User: How does a small protein grip a helical surface crowded with glutamate and aspartate, with only scattered hydrophobic side chains between them? The target is a STAS/SEC14 domain-containing protein from Cytophagales, possibly just one domain of it.

Target sequence: MSVAEIIDNAQKMEAKSFEALYSKLVAIRVQRQGIPLLNELESDLLKNINSEFDPEKLERLRYLDWKMEFGALTEIEEEESLELAETYETYSVQRLKNLSQLAALRQISLDDLIVQLDIGS

Starting minibinder: SGLAGLLAEQQADLQMLKKKIYIMVSQVENPAIKREMEAALPEVDRATTVMEALDLHRELREVRKR

Model: It has to accommodate those charges while covering nonpolar surface, since burying a carboxylate without a partner is costly. The 66-residue starting design meets the site with its first and third helices. All structures and binding outcomes here come from computation, not measurement.

User: Is the binder's His57 to Asn mutation, in helix 3, worth pursuing for binding?

Model: No, it is predicted to bind worse, so the starting design remains the parent, the best so far. His57 rests against the target's Glu78 and Leu82, whereas Asn reaches only Leu82. The smaller amide probably covers this patch less well than the ring.

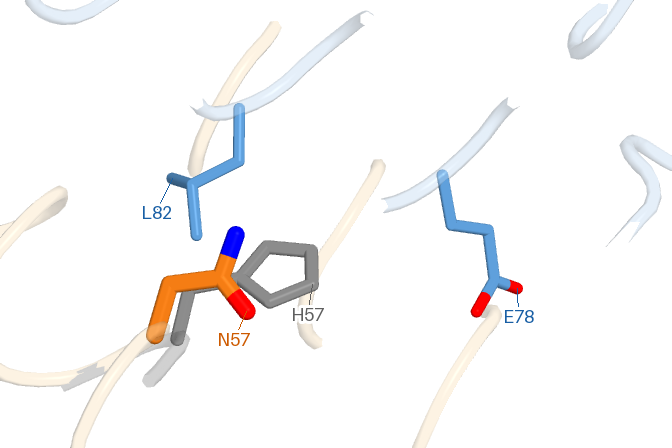
His57 to Asn beside the target's Glu78 and Leu82, with the old side chain gray, the new one orange and target residues blue. In every panel, a dashed line is a polar contact in that particular model; a bond that most other predictions lack is treated as absent in the text.

User: What does Leu6 to Glu, early in helix 1, do to the interaction?

Model: It loosens the modelled interaction. Leu6 makes a hydrophobic contact with the target's Ile119, which Glu trades for a salt bridge to the target's Arg95. An ion pair is apparently a poor substitute for nonpolar contact here.

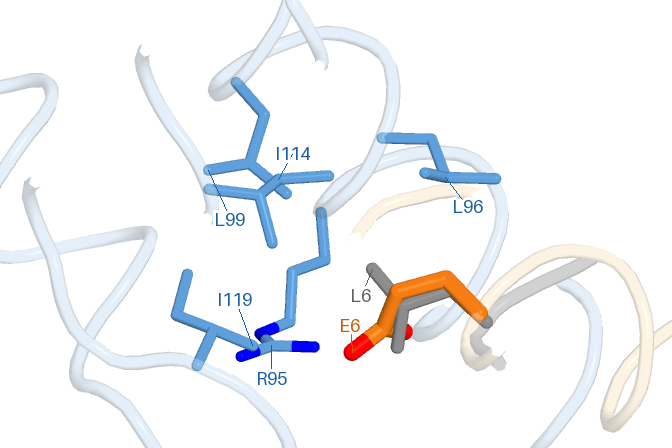
Leu6 to Glu with the target's Arg95, Leu96, Leu99, Ile114 and Ile119.

User: Is the design with Met24 to Lys, Val50 to Tyr and Arg58 to His worse than the parent?

Model: Yes, far worse in the prediction. Lys24 forms a salt bridge with the target's Glu78, which Met only grazes, and Tyr50 adds the target's Ala85 to Val's contact with Glu89. But His58 gives up Arg's salt bridge to the target's Glu86, and the binder's Asp13 separates from the target's Arg62. Those losses may outweigh the gains, though no single mutation can be blamed.

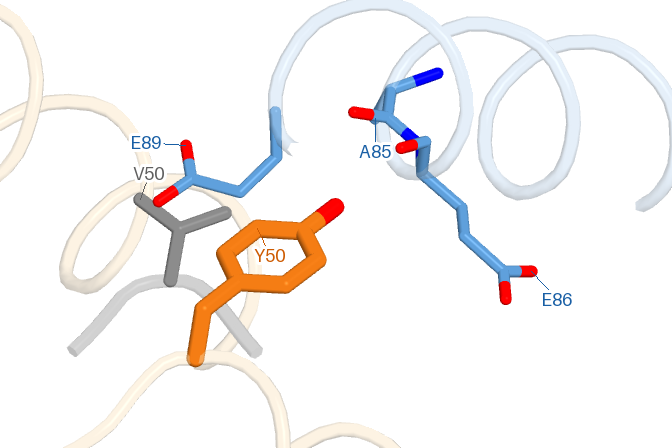
Val50 to Tyr with the target's Ala85, Glu86 and Glu89.

User: Is binding enhanced by Leu6 to Arg?

Model: No, predicted binding is greatly diminished. The contact with the target's Ile119 disappears, and the new positive charge sits near the target's Arg95. Since either charge does harm, position 6 seems to need a hydrophobic side chain, with repulsion plausibly explaining Arg's larger penalty.

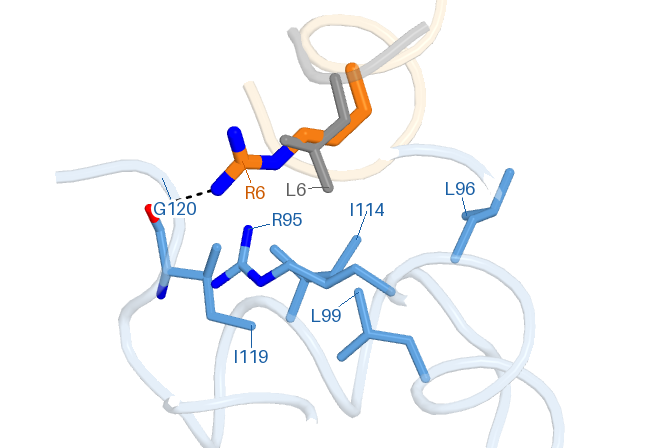
Leu6 to Arg with the target's Arg95, Leu96, Leu99, Ile114 and Ile119.

User: Does Lys20 to Arg, in helix 1, represent an improvement?

Model: No, computed binding is neither better nor worse, and the parent keeps Lys. Both side chains form a salt bridge with the target's Asp65, lie against Met68 and hydrogen-bond to Ser81. Each offers a long nonpolar stem with a positive tip, which likely makes them interchangeable.

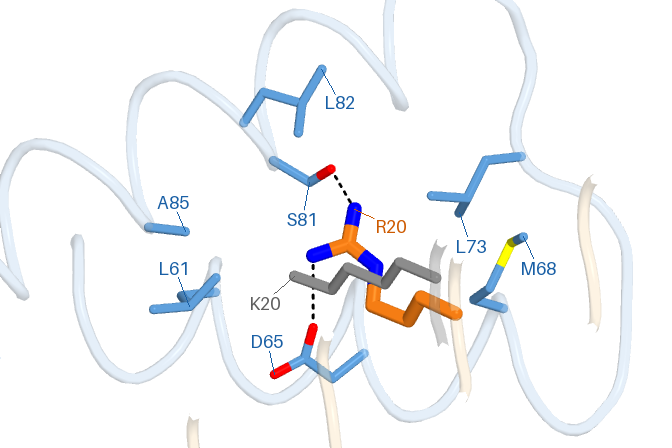
Lys20 to Arg with the target's Asp65, Met68 and Ser81.

User: Is Arg64 to His, near the binder's C-terminus, worth pursuing?

Model: No, it is expected to bind worse. Arg64 forms salt bridges with the target's Glu75 and Glu78, while His finds no lasting partner. Shorter and mostly uncharged at neutral pH, histidine seems ill suited to this acidic cluster.

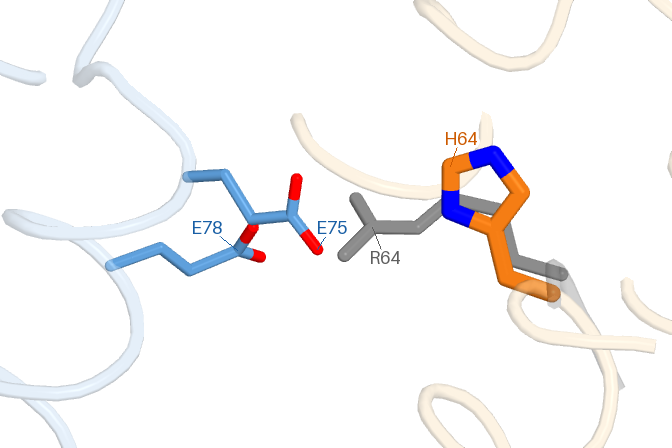
Arg64 to His with the target's Glu75 and Glu78.

User: What do Gly2 to Asp, Met24 to His and Val50 to Gln together do to the interaction?

Model: They are predicted to loosen it severely, and the design cannot be placed reliably on the target. In the parent, Gly2 brushes the target's Ile114 and Ile119, Met24 grazes Glu78, and Val50 sits against Glu89. Without a trustworthy complex, the contacts cannot explain the drop.

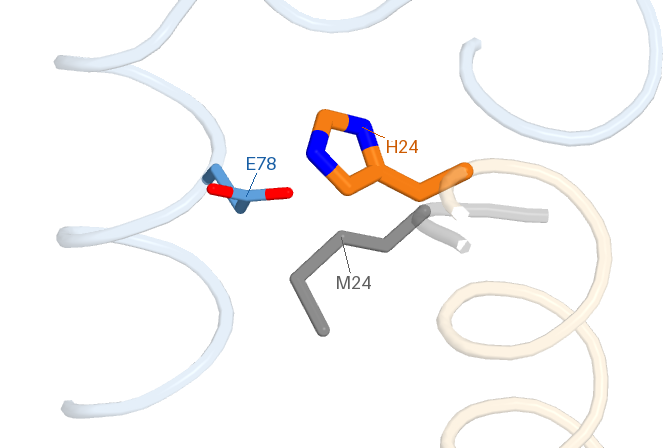
Met24 to His, overlaid on the parent's pose, beside the target's Glu78.

User: Is the design with Leu3 to Phe, Met24 to Phe and Leu54 to Asn worse than the parent?

Model: Yes, it is modelled as much worse. Phe3 keeps Leu's contacts with the target's Leu110 and Ile114 but meets Asp111 through a backbone hydrogen bond, and Phe24 settles against the target's Glu78. Asn54 leaves the target's Ala85 and Glu86 for Leu82, while the binder's Leu6 shifts from the target's Ile119 to Leu96. A polar group replacing Leu54 could be costly, but its effect is not isolated.

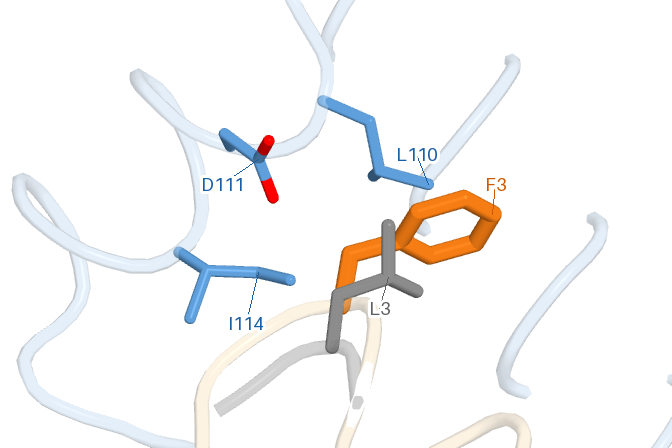
Leu3 to Phe with the target's Leu110, Asp111 and Ile114.

User: Is binding enhanced by combining Gln10 to Asp, Lys20 to Phe and Arg64 to Lys?

Model: No, it is sharply diminished in the prediction, and no dependable binding arrangement emerges. In the parent, Gln10 hydrogen-bonds to the target's Glu89, Lys20 pairs with Asp65, and Arg64 with Glu75 and Glu78. Removing a positive charge and adding a negative one could hurt on an acidic surface, but that is conjecture.

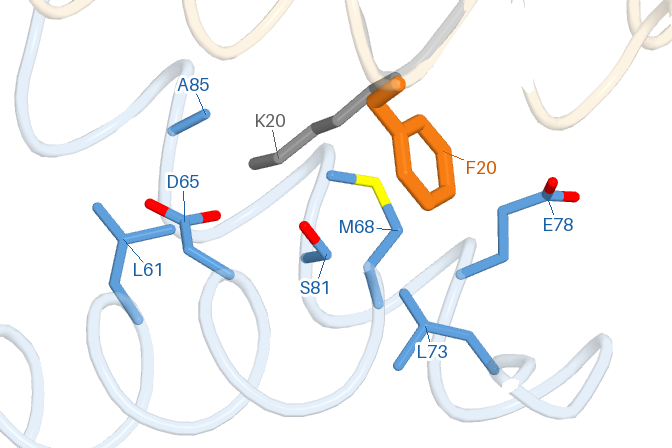
Lys20 to Phe, overlaid on the parent's pose, with the target's Asp65, Met68 and Ser81.

User: Do Gly2 to Lys, Arg61 to Leu and Arg64 to Lys amount to an improvement?

Model: No, predicted binding is about level, so they are not kept. Leu61 still touches the target's Glu79 but loses Leu82 and the salt bridge to Glu78, and Lys64 pairs with Glu78 but no longer Glu75. Meanwhile Lys2 gains a salt bridge to the target's Asp118, and the binder's Arg58 gains one to the target's Glu79. Gains and losses may cancel.

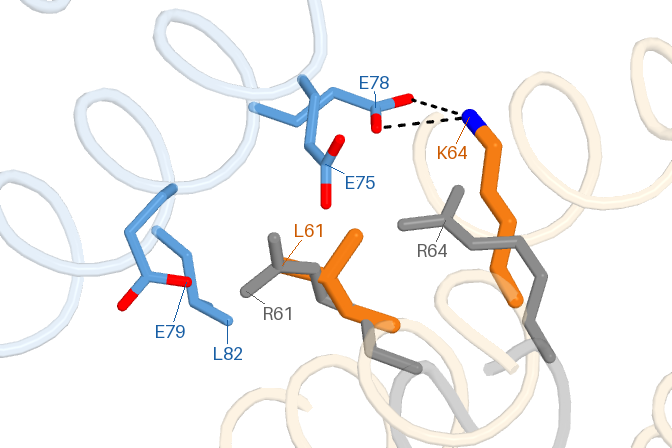
Arg61 to Leu and Arg64 to Lys with the target's Glu75, Glu78, Glu79 and Leu82.

User: Is Met16 to Tyr, midway along helix 1, worth pursuing?

Model: Not for binding, which is computed to be essentially unchanged. Tyr keeps Met's contact with the target's Asp65 and adds hydrogen bonds to that residue's backbone and to Glu69. Other contacts lapse, including the binder's Asp13 salt bridge to the target's Arg62. Exposed hydrogen bonds also compete with water, which may limit their value.

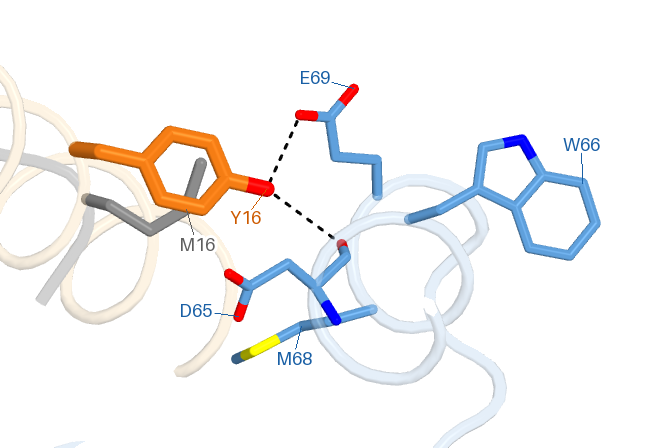
Met16 to Tyr with the target's Asp65, Trp66, Met68 and Glu69.

User: What do Gln10 to Glu, Asp13 to Asn and Ala32 to Asp do to the interaction?

Model: They tighten the predicted interaction, and this design becomes the parent. Asp13 pairs with the target's Arg62 but also lies near its Glu89. Neutral Asn gives up both the attraction and the repulsion, and the binder's Glu9 takes over the bridge to Arg62. Yet Glu10 swaps a hydrogen bond to Glu89 for a like-charge approach, and Asp32, in helix 2, stays clear of the target as Ala does. The contacts explain the gain only partly, and no mutation earns sole credit.

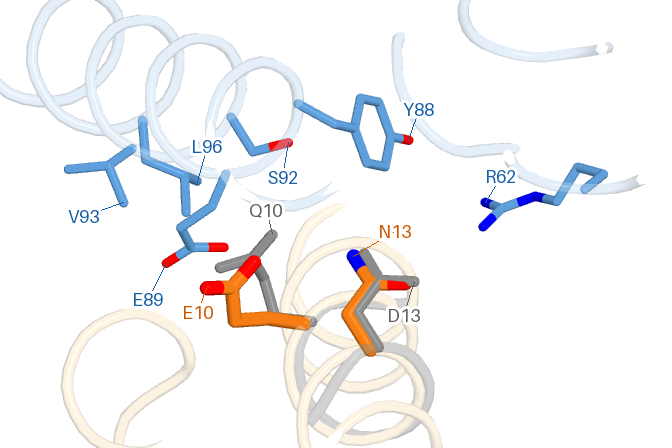
Gln10 to Glu and Asp13 to Asn with the target's Arg62, Tyr88 and Glu89.

User: Is Lys20 to Val worse than this parent?

Model: Yes, it is predicted to be worse. Val still touches the target's Met68 but loses the salt bridge to Asp65 and the hydrogen bond to Ser81. Given that Arg matches Lys, reach and a positive tip appear to matter here.

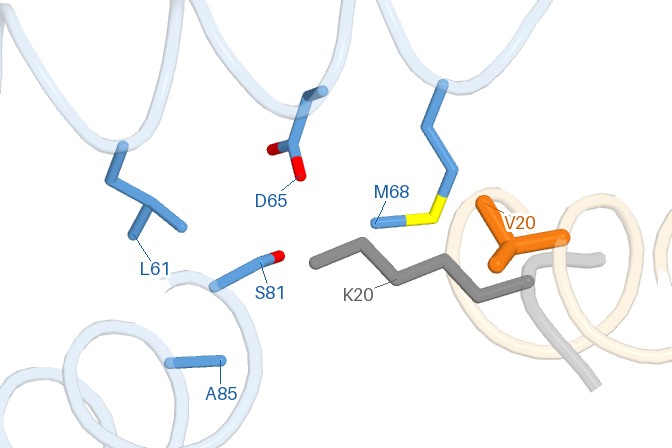
Lys20 to Val with the target's Asp65, Met68 and Ser81.

User: Is binding enhanced by Leu17 to Asn, in helix 1?

Model: Yes, modelled binding is enhanced, and Asn17 joins the parent. Leu only skims the target's Leu82, and Asn only skims Ala85, so direct contact explains little. Elsewhere, the binder's His57 gains a hydrogen bond to the target's Glu78, Arg61 a salt bridge to Glu75, and Leu6 a contact with Ile114. The smaller residue may let the helices seat more closely.

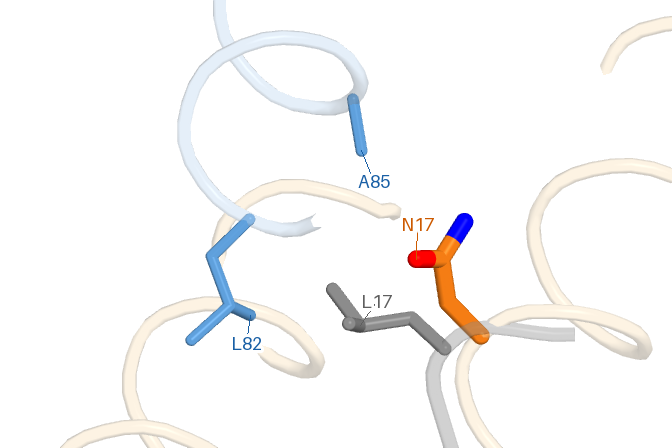
Leu17 to Asn with the target's Leu82 and Ala85.

User: Do Gly2 to Ser, Asn17 to Leu and Gln27 to Arg represent an improvement?

Model: No, they are a predicted regression. Ser2 makes firmer contact than Gly with the target's Ile114, and Arg27 hydrogen-bonds to the backbone of the target's Met68 and Gly71, where Gln only brushes the loop. However, Leu17 makes no sustained contact, and the binder's His57 loses its hydrogen bond to the target's Glu78. That fits undoing the benefit of Asn17, although the other mutations may contribute.

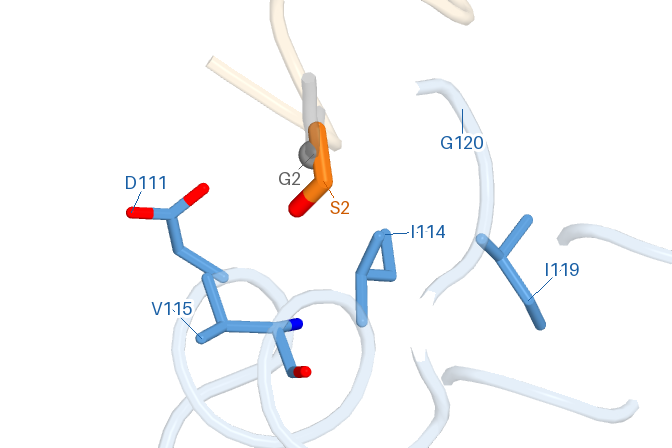
Gly2 to Ser with the target's Asp111, Ile114, Ile119 and Gly120.

User: Is Glu10 to Gln worth pursuing?

Model: Not for binding, which is expected to stay about the same, so Glu10 remains. Gln removes the like-charge approach to the target's Glu89 but merely grazes Ser92 and Leu96, without regaining its original hydrogen bond. This suggests that Glu10 contributes little to the earlier gain.

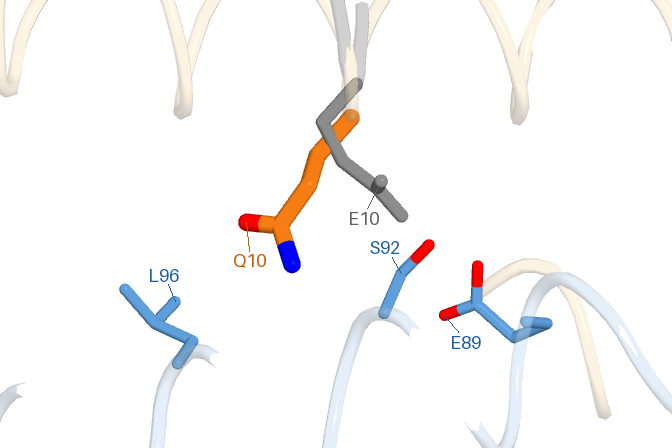
Glu10 to Gln with the target's Glu89, Ser92 and Leu96.

User: Which design is best overall?

Model: The one carrying Gln10 to Glu, Asp13 to Asn, Leu17 to Asn and Ala32 to Asp. It is predicted to bind far better than the start, with a confidently modelled interface.

Its sequence: SGLAGLLAEEQANLQMNKKKIYIMVSQVENPDIKREMEAALPEVDRATTVMEALDLHRELREVRKR

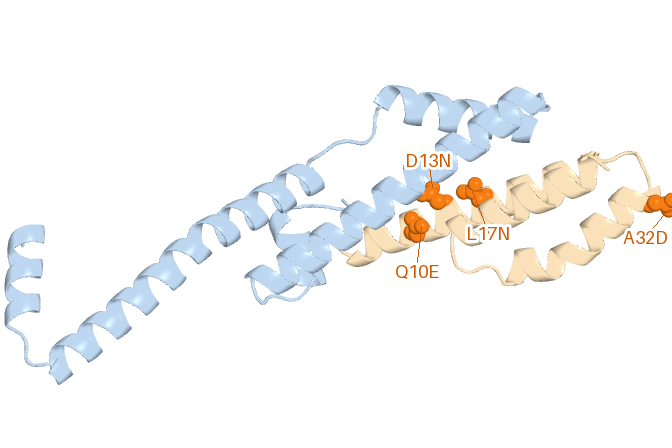
The whole final complex, with the target pale blue, the binder pale orange and side chains that differ from the start as orange spheres.

User: What does this target want from a binder?

Model: The predictions favor long, positive side chains facing its acidic patches: Lys or Arg at binder position 20 for the target's Asp65, and Arg64 for its Glu75 and Glu78. The binder's Lys19, Arg58 and Arg61 also form salt bridges, though none is tested alone. His57 is preferred over Asn beside the target's Glu78 and Leu82.

They also favor a hydrophobic residue at binder position 6, where Leu joins Leu3 against the target's Leu110, Ile114 and Ile119 patch. The binder's Val50, Met51 and Leu54 cover the target's Ala85, Glu86 and Glu89, and designs changing Val50 or Leu54 fare badly, albeit alongside other mutations. Asn is favored over Leu at binder position 17, while Asn13 is supported only in combination.

They argue against either charge at binder position 6, a short nonpolar residue at 20 and histidine at 64. Extra hydrogen bonds or salt bridges do not reliably improve predicted binding, especially when existing contacts are lost in exchange.